Scientist: The target is the S1 motif domain of polyribonucleotide nucleotidyltransferase from Finegoldia magna.
Target sequence: GEKYLGRVTKIMNFGAFVEILPGKEGLLHISNIAHERTNKVEDVLKENDEIMVKLMDIDDQGKMTLSRK
Starting binder sequence: GRRVTREEAYREFKEIADEYADAFREFIVNPDVEDELNAEANRRIDRAIERLERSLSRDELEDIVADIWWDAYAEVKRELREEEER

Predicted starting complex, target first:
């Protein structure tokens, strides 16, 4: 899969939105942050963190699913 | 026995999310806004997940919730781009 250096734009309890291209964001779901279970997103990510993510899927509306596993 | 479908679960979560749509928009666009209403929405969704786990896996329910908030987030960002248009 394609990998991107993304920037965390918003932290949510279910995951984080990560900008991987200008004006293009994907969802990094809490279950996709690490192989081990993550209890809270804010324990491992902060707004404006730069993280490497893999683009897993793009749906018909352009919604991108990301993973850091 | 009768199991709640994915579509029925989506509808229930969507109704909750819609009640907080304005607060969610404010939370996204204004970094100084306290997220108390977002926390309230999450608590209501968590209670619904606990009830619906009888019918659908927690993983499946969490995927539905994430999709709903993703749609709401995308709508807010689309509106912001339209406002930045000159």
């Amino acid at each position: 899969g394609e990998k991107y250096l993304g920037r965390v734009t918003k932290i949510m309890n279910f995951g984080a939105f990560v900008e991987i291209l200008p004006g293009k964001e994907g969802l990094l779901h809490i279950s996709n942050i690490a192989h081990e279970r993550t209890n809270k997103v804010e324990d491992v990510l902060k707004e404006n963190d730069e993280i490497m993510v893999k683009l897993m899927d793009i749906d018909d509306q352009g919604k991108m699913t990301l993973s850091r596993k | 026995g009768r199991r709640v479908t994915r579509e029925e679960a989506y509808r229930e979560f969507k109704e909750i999310a819609d009640e907080y749509a304005d607060a969610f928009r404010e939370f996204i666009v204004n970094p100084d806004v306290e997220d108390e209403l977002n926390a309230e929405a999450n608590r209501r969704i968590d209670r619904a997940i606990e009830r619906l786990e009888r019918s659908l896996s927690r993983d499946e329910l969490e995927d539905i919730v994430a999709d709903i908030w993703w749609d709401a987030y995308a709508e807010v960002k689309r509106e912001l781009r339209e406002e930045e248009e000159r």
Structures here are computed, and each verdict on binding rests on a predicted score for the interface, not on a measurement.

Scientist: The first mutant is N42L/Y73A. In the starting design, N42 on the binder's helix 2 packs against the target's loop residue N13. Y73 on helix 3 hydrogen-bonds to the target's T9 and E25 and packs on F17 and E25. Would this pair of changes likely compromise the hold of the binder on the target?

Colleague: Yes, the prediction is that it does, so the starting design remains the current lead. The model gives no trustworthy placement for either new side chain, so there are no new contacts to read. A likely reason is that alanine has neither the ring nor the hydroxyl that Y73 uses. N42L changes at the same time, though, so the loss can't be pinned on one position.

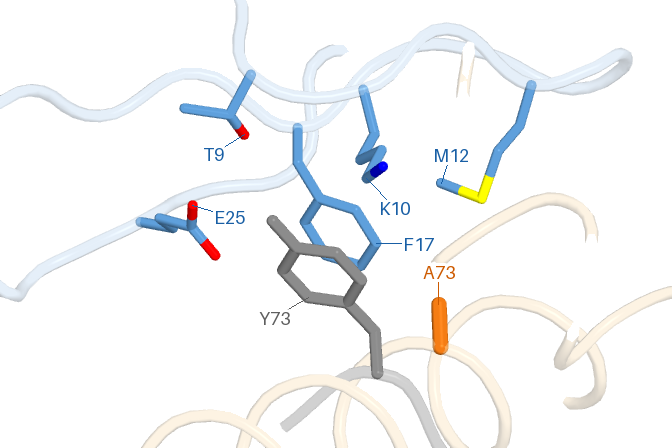
Y73A in close-up, with the old side chain gray, the new one orange and the target's T9, K10, M12, F17 and E25 blue. The close-ups each come from a single predicted structure, whose polar contacts are dashed; a bond that most other predictions lack is treated as absent in the text.

Scientist: Next is W70Q/Y73H, again on the starting design. W70, also on helix 3, packs on the target's F17, G26, L27, K63 and M64, and Y73 has the contacts we just covered. Is this mutant predicted to be worse at binding than the current lead?

Colleague: No, the two are predicted to be comparable, and the current lead stays. Q70 still packs on L27 and K63, and its side chain hydrogen-bonds to the backbone of M64. H73 keeps the packing on F17 and E25 but loses the hydrogen bonds. Elsewhere, the binder's N42 and D46 gain hydrogen bonds to N13, and V65 now packs on F14. Histidine is still an aromatic ring, which may be why position 73 keeps its packing.

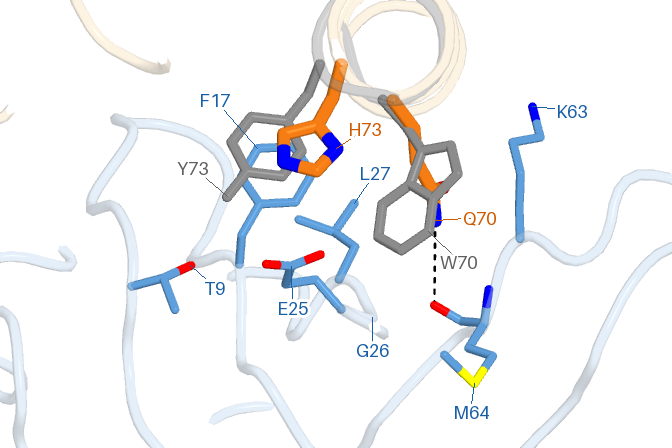
W70Q and Y73H in close-up, with the target's T9, F17, E25, G26, L27, K63 and M64.

Scientist: Then N42Q/Y73T, which returns to the two positions of the first mutant. N42 still starts out on the target's N13, and Y73 on T9, F17 and E25. Does this favour binding or disfavour it, by the prediction?

Colleague: It is predicted to disfavour it, and the current lead stands. Once more the model is too unsure of the pose for contacts to be read. Threonine keeps a hydroxyl but is short and has no ring, so it probably can't cover F17 as tyrosine does. N42Q came along with it, so its share is unknown.

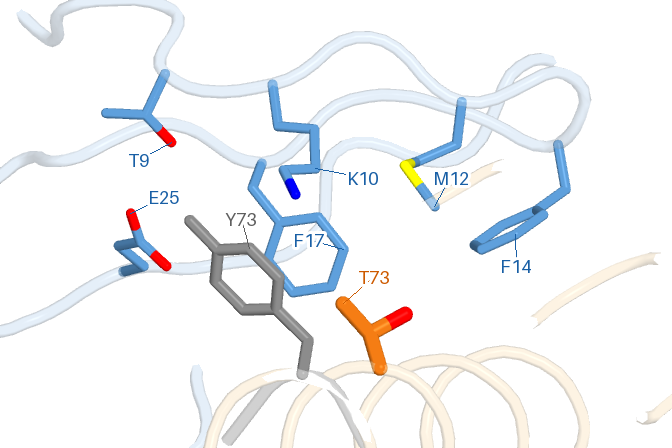
Y73T in close-up, with the target's T9, K10, M12, F14, F17 and E25.

Scientist: Now a single change, A23N on helix 1. A23 has no steady contact with the target. Where does the mutant land relative to the current lead?

Colleague: Above it, by the prediction, so A23N is carried forward. N23 doesn't reach the target either, and no other contact shifts. The contacts don't explain this gain.

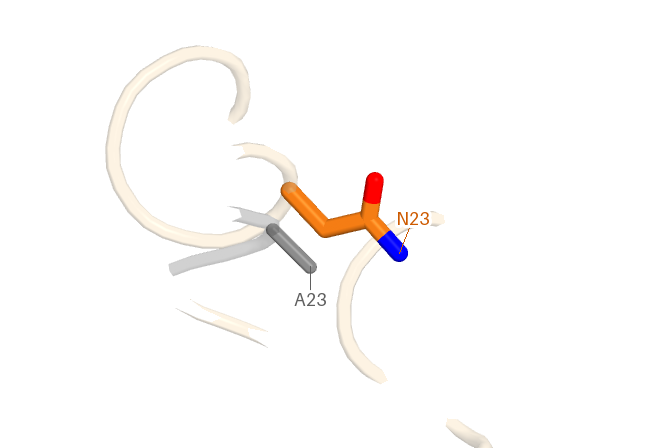
A23N in close-up, where no target residue is near enough to be drawn.

Scientist: On top of A23N comes A66M/W70F. Both positions are on helix 3. A66 packs on the target's F14, and W70 on F17, G26, L27, K63 and M64. Is this predicted to strengthen or weaken the complex with the target?

Colleague: Strengthen it, and both changes join the current lead. M66 now packs on M12, F14, L27 and H29 of the target, where alanine met only F14. F70 keeps all of W70's partners except M64. The binder's I49, E62 and V65 also come to pack on F14, while W69 lets go of it. The longer, greasy methionine probably buries more of the target's hydrophobic surface, but the two changes were not separated.

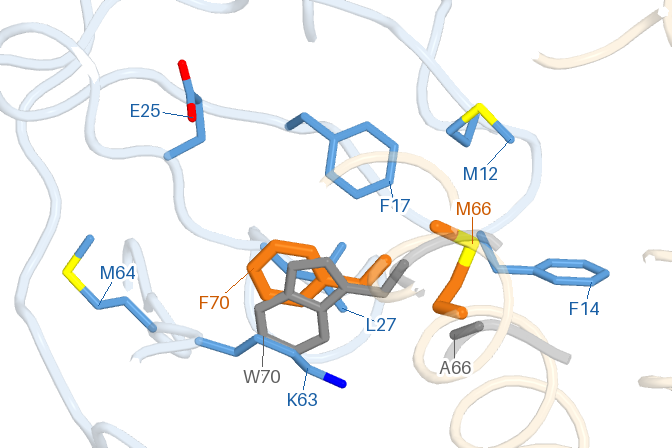
W70F and A66M in close-up, with the target's M12, F14, F17, E25, L27, K63 and M64.

Scientist: The next mutant is D71W/Y73K. D71 forms a salt bridge with the target's K63. In the current lead, Y73 hydrogen-bonds to T9 and packs on F17 and E25. Would the pair likely compromise the binder's hold?

Colleague: Yes, and by a wide margin in the prediction, so neither change is kept. The modelled pose is too uncertain to show what W71 or K73 would touch. Tryptophan has no negative charge to pair with K63, and lysine has no aromatic ring for F17. Either loss could matter, and the mutant doesn't tell us which does.

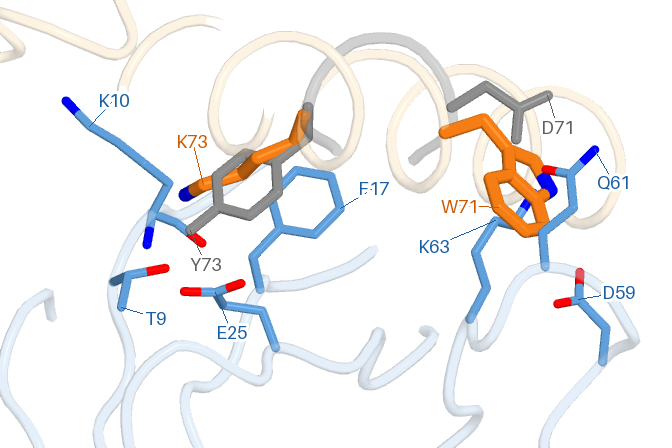
Y73K and D71W laid onto the earlier design's pose, with the target's T9, K10, F17, E25, D59, Q61 and K63.

Scientist: F27Y is next, by itself. F27 is on helix 1. Its backbone hydrogen-bonds to the target's K10, and its ring packs on K10 as well. Is the mutant predicted to be worse than the current lead?

Colleague: No, they come out comparable, and the current lead keeps F27. Y27 holds both K10 contacts, adds packing on M12, and its side chain hydrogen-bonds to the backbone of I11. The binder's N30 and N42 also gain hydrogen bonds, to K10 and N13. Against that, the binder's D67 loses its salt bridge with K63. The gains and that loss may roughly cancel.

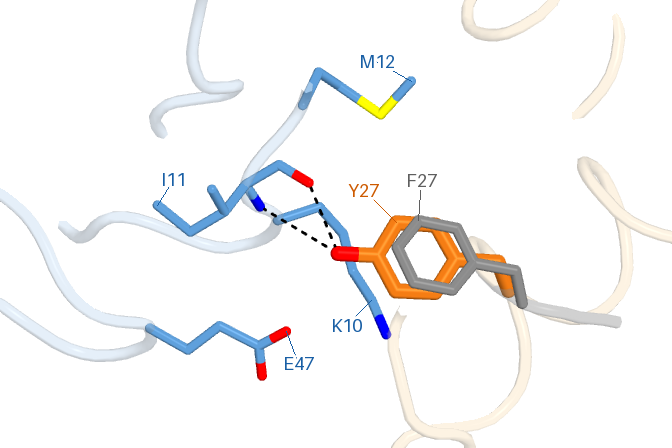
F27Y in close-up, with the target's K10, I11, M12 and E47.

Scientist: Now D35L on helix 2 with A74Q on helix 3. Neither old residue has a steady contact with the target. Does the prediction say this favours binding or disfavours it?

Colleague: Favours it, so both changes go into the current lead. L35 still has no steady contact, and Q74 only grazes the target's E25. The one clear addition is indirect: the binder's M66 now also packs on G15. That is thin evidence for a cause, and the pair can't be split.

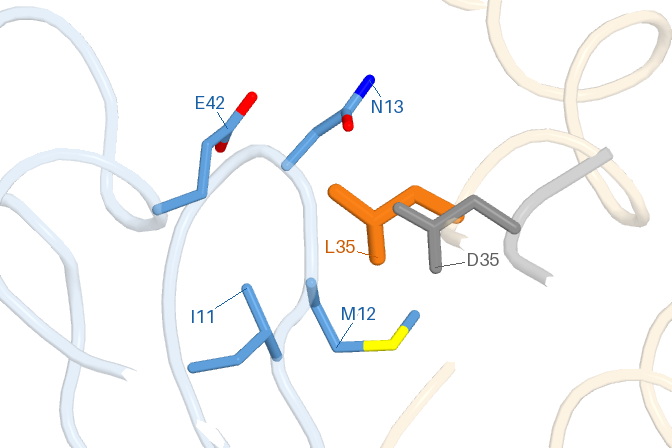
D35L in close-up, with the target's I11, M12, N13 and E42.

Scientist: The next mutant is L35V/F70K. L35 has no steady contact, while F70 packs on the target's F17, E25, G26, L27 and K63. Where does it land relative to the current lead?

Colleague: Far below it, by the prediction, and the current lead is unchanged. No reliable pose comes out, so the new contacts can't be described. The likelier culprit is F70K, since it swaps an aromatic ring for a positive charge close to the target's own K63. L35V changed too, so that remains an inference.

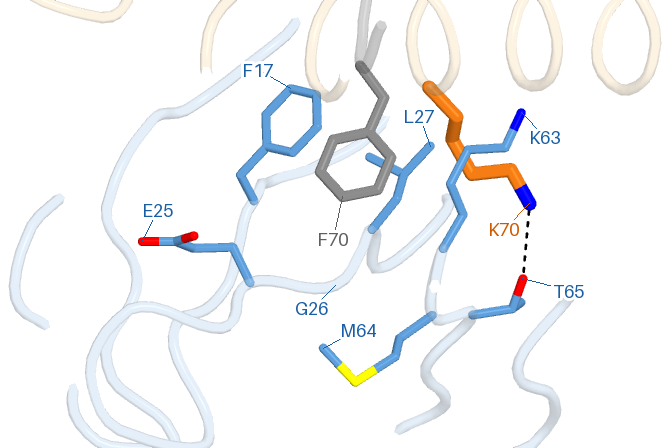
F70K in close-up, with the target's F17, E25, G26, L27, K63, M64 and T65.

Scientist: F27Y comes back, this time with W69F. F27 has its backbone hydrogen bond to the target's K10 and now packs on M12. W69, on helix 3, packs on M12 too. Is the pair predicted to strengthen or weaken the complex?

Colleague: Weaken it, so the current lead keeps both F27 and W69. Y27 again adds the side-chain hydrogen bond to the backbone of I11, though it packs on K10 and no longer on M12. F69 still packs on M12, and N42 gains a hydrogen bond to N13. Phenylalanine is smaller than tryptophan and may cover less, but the listed contacts don't settle the cause.

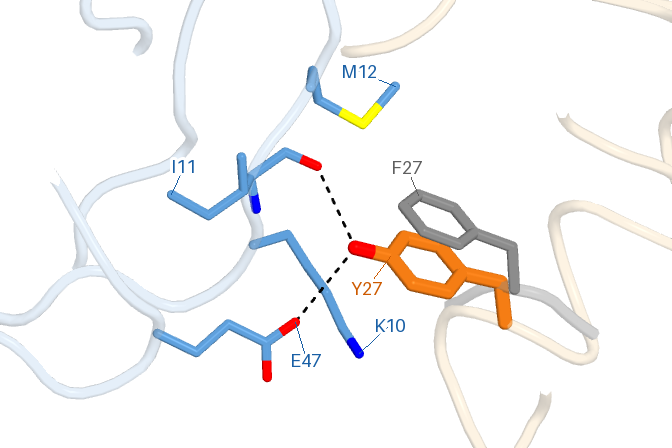
F27Y in close-up, with the target's K10, I11, M12 and E47.

Scientist: What about F24R/I28A, both on helix 1? F24 packs on the target's M12, and I28 on K10. Would these changes likely compromise the hold on the target?

Colleague: Yes, severely, according to the prediction, and the current lead stands. The model can't place R24 or A28 with any confidence. Together they replace two hydrophobic side chains with a charged one and a very small one, which probably strips the greasy cover from M12 and K10. How the damage divides between them is unknown.

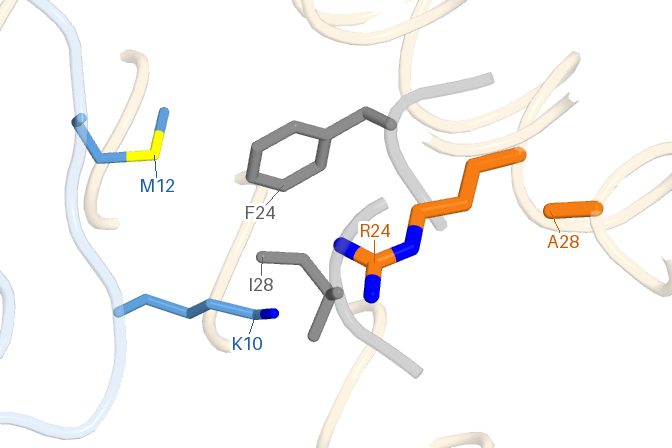
F24R and I28A laid onto the earlier design's pose, with the target's K10 and M12.

Scientist: Next, N38L on helix 2 with D59E on helix 3. Neither original residue has a steady contact with the target. Is this mutant predicted to be worse than the current lead?

Colleague: No, it's predicted to be better, and both changes are carried forward. L38 lightly touches the target's M12, and E59 lightly touches S31 in a loop. L35, from an earlier round, now packs on M12 as well. A leucine beside M12 suits that hydrophobic side chain better than a polar asparagine, so N38L may contribute, but D59E isn't ruled out.

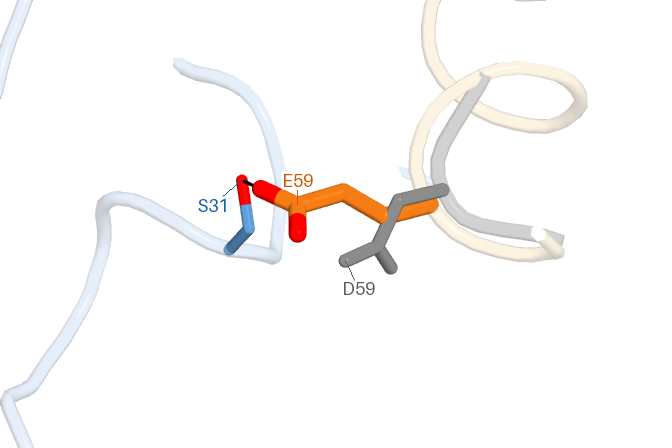
D59E in close-up, with the target's S31.

Scientist: F27Y is tried alone once more, on this newer lead. F27 has its backbone hydrogen bond to the target's K10 and packs on K10 and M12. Does the change favour binding or disfavour it in the prediction?

Colleague: Favours it this time, and Y27 enters the current lead. Every F27 contact remains, and the side chain adds its hydrogen bond to the backbone of I11. The binder's L38 now packs properly on M12, and N42 on N13. The added hydroxyl probably helps by making that polar contact while the ring stays put. The same change made no clear difference on an earlier lead, so its value seems to depend on the surroundings.

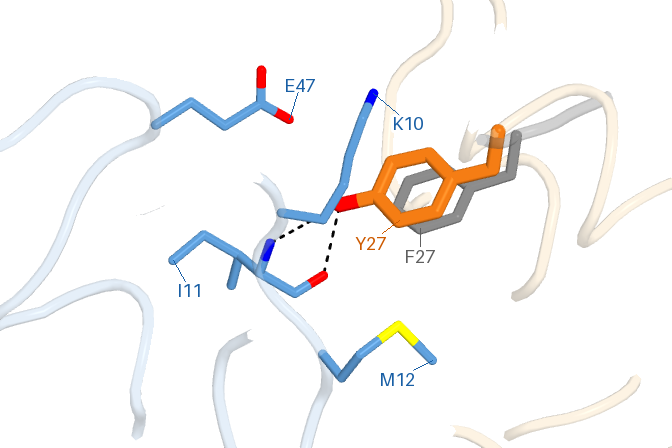
F27Y in close-up, with the target's K10, I11, M12 and E47.

Scientist: Then F24Y/Y27F, which moves the hydroxyl from position 27 to position 24. F24 packs on the target's M12. Y27 has the K10, M12 and I11 contacts you just listed. Where does this one land?

Colleague: Below the current lead, by the prediction, so F24 and Y27 stay. Y24 still packs on M12, but F27 has no hydrogen bond to I11. L38 also loses its packing on M12. There are gains, with E59 packing on and hydrogen-bonding to S31, and Y73 hydrogen-bonding to E25, yet they don't make up the difference. Losing the hydroxyl at 27 fits the result, though F24Y may share the blame.

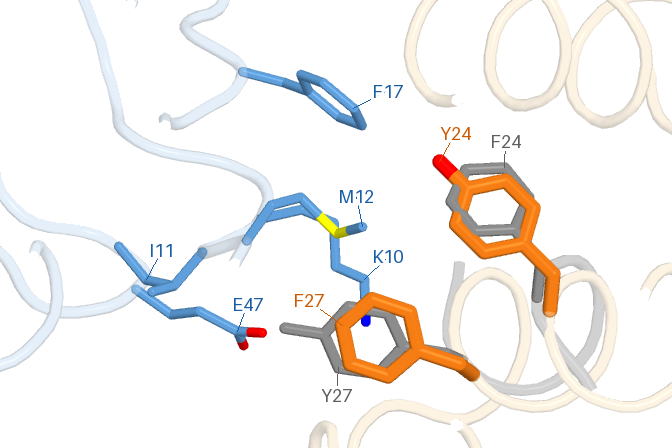
Y27F and F24Y in close-up, with the target's K10, I11, M12, F17 and E47.

Scientist: Next is A17V/I28V on helix 1. A17 has no steady contact, and I28 packs on the target's K10. Is the complex predicted to be stronger or weaker?

Colleague: Neither. It's predicted to be on par, and the current lead is kept. V17 doesn't reach the target, and V28 has only a faint contact with K10. Valine is slightly smaller than isoleucine but still hydrophobic, which may be why so little changes.

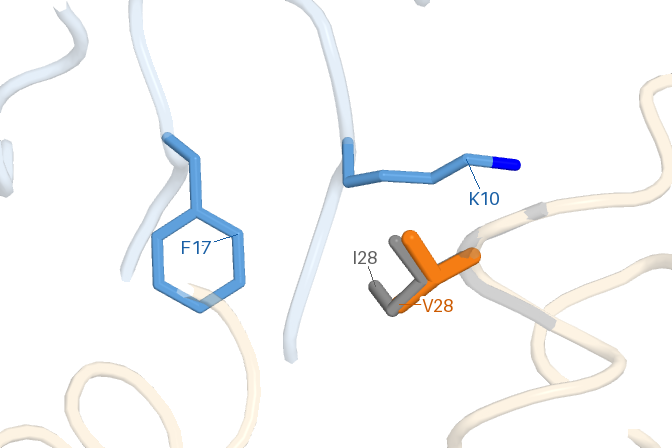
I28V in close-up, with the target's K10 and F17.

Scientist: And E15A/V29T, also on helix 1? Neither old residue has a steady contact with the target. Would the pair likely compromise the hold?

Colleague: Unlikely; the predicted hold stays about the same, and the current lead is not replaced. A15 and T29 don't touch the target either, which fits the lack of effect.

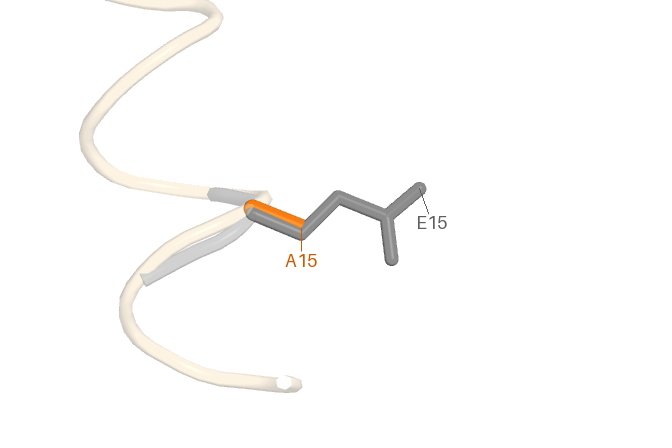
E15A in close-up, where no target residue is near enough to be drawn.

Scientist: So which design finishes as the best?

Colleague: The one that took in F27Y on its own. It carries A23N, D35L, N38L, D59E, A66M, W70F, A74Q and F27Y, and it is predicted to be far better than the start.
Final binder sequence: GRRVTREEAYREFKEIADEYADNFREYIVNPDVELELLAEANRRIDRAIERLERSLSREELEDIVMDIWFDAYQEVKRELREEEER

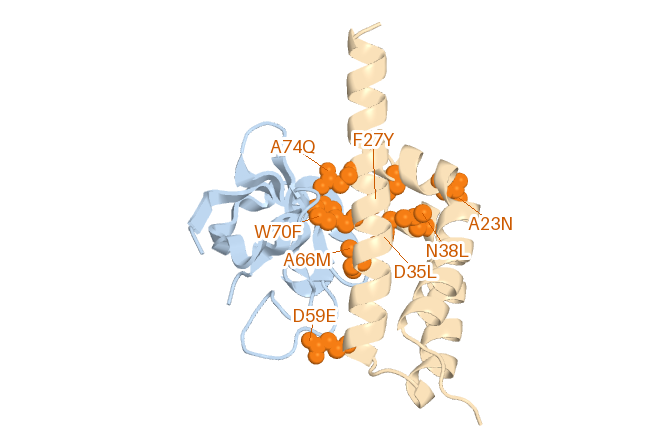
The whole final complex, with the target pale blue, the binder pale orange and the side chains that differ from the start as orange spheres.

Scientist: What does this target want from a binder, then?

Colleague: The predictions favor a hydrophobic and aromatic face with a few well-placed polar contacts. On helix 3, position 70 wants an aromatic ring over the target's F17, G26 and L27. Glutamine was tolerated there early on, alongside Y73H, but lysine came with a collapse. Position 73 wants a ring too. Tyrosine is kept, histidine held level, and alanine, threonine and lysine all appeared in losing pairs. Position 66 seems to suit a long hydrophobic side chain such as methionine, which reaches M12, F14 and L27.

Scientist: And the other two helices?

Colleague: On helix 1, keep phenylalanine at 24 against M12, and a branched hydrophobic residue at 28 against K10. Tyrosine at 27 has the best support, since it won alone, though only once the surroundings had changed. On helix 2, leucines at 35 and 38 end up on M12, and both arrived in winning pairs. N42 packs on N13, and both its replacements came in losing pairs.

Scientist: What about charge?

Colleague: Match it. In the final model, D71 pairs with the target's K63 and K77 with its E25. K77 was never varied, and D71 only alongside Y73. Avoid putting positive charge at 24 or 70, or trimming the aromatic residues down to small ones. Changes away from the interface are harder to call: A23N was predicted to help with no contact to explain it, while E15A/V29T did nothing noticeable.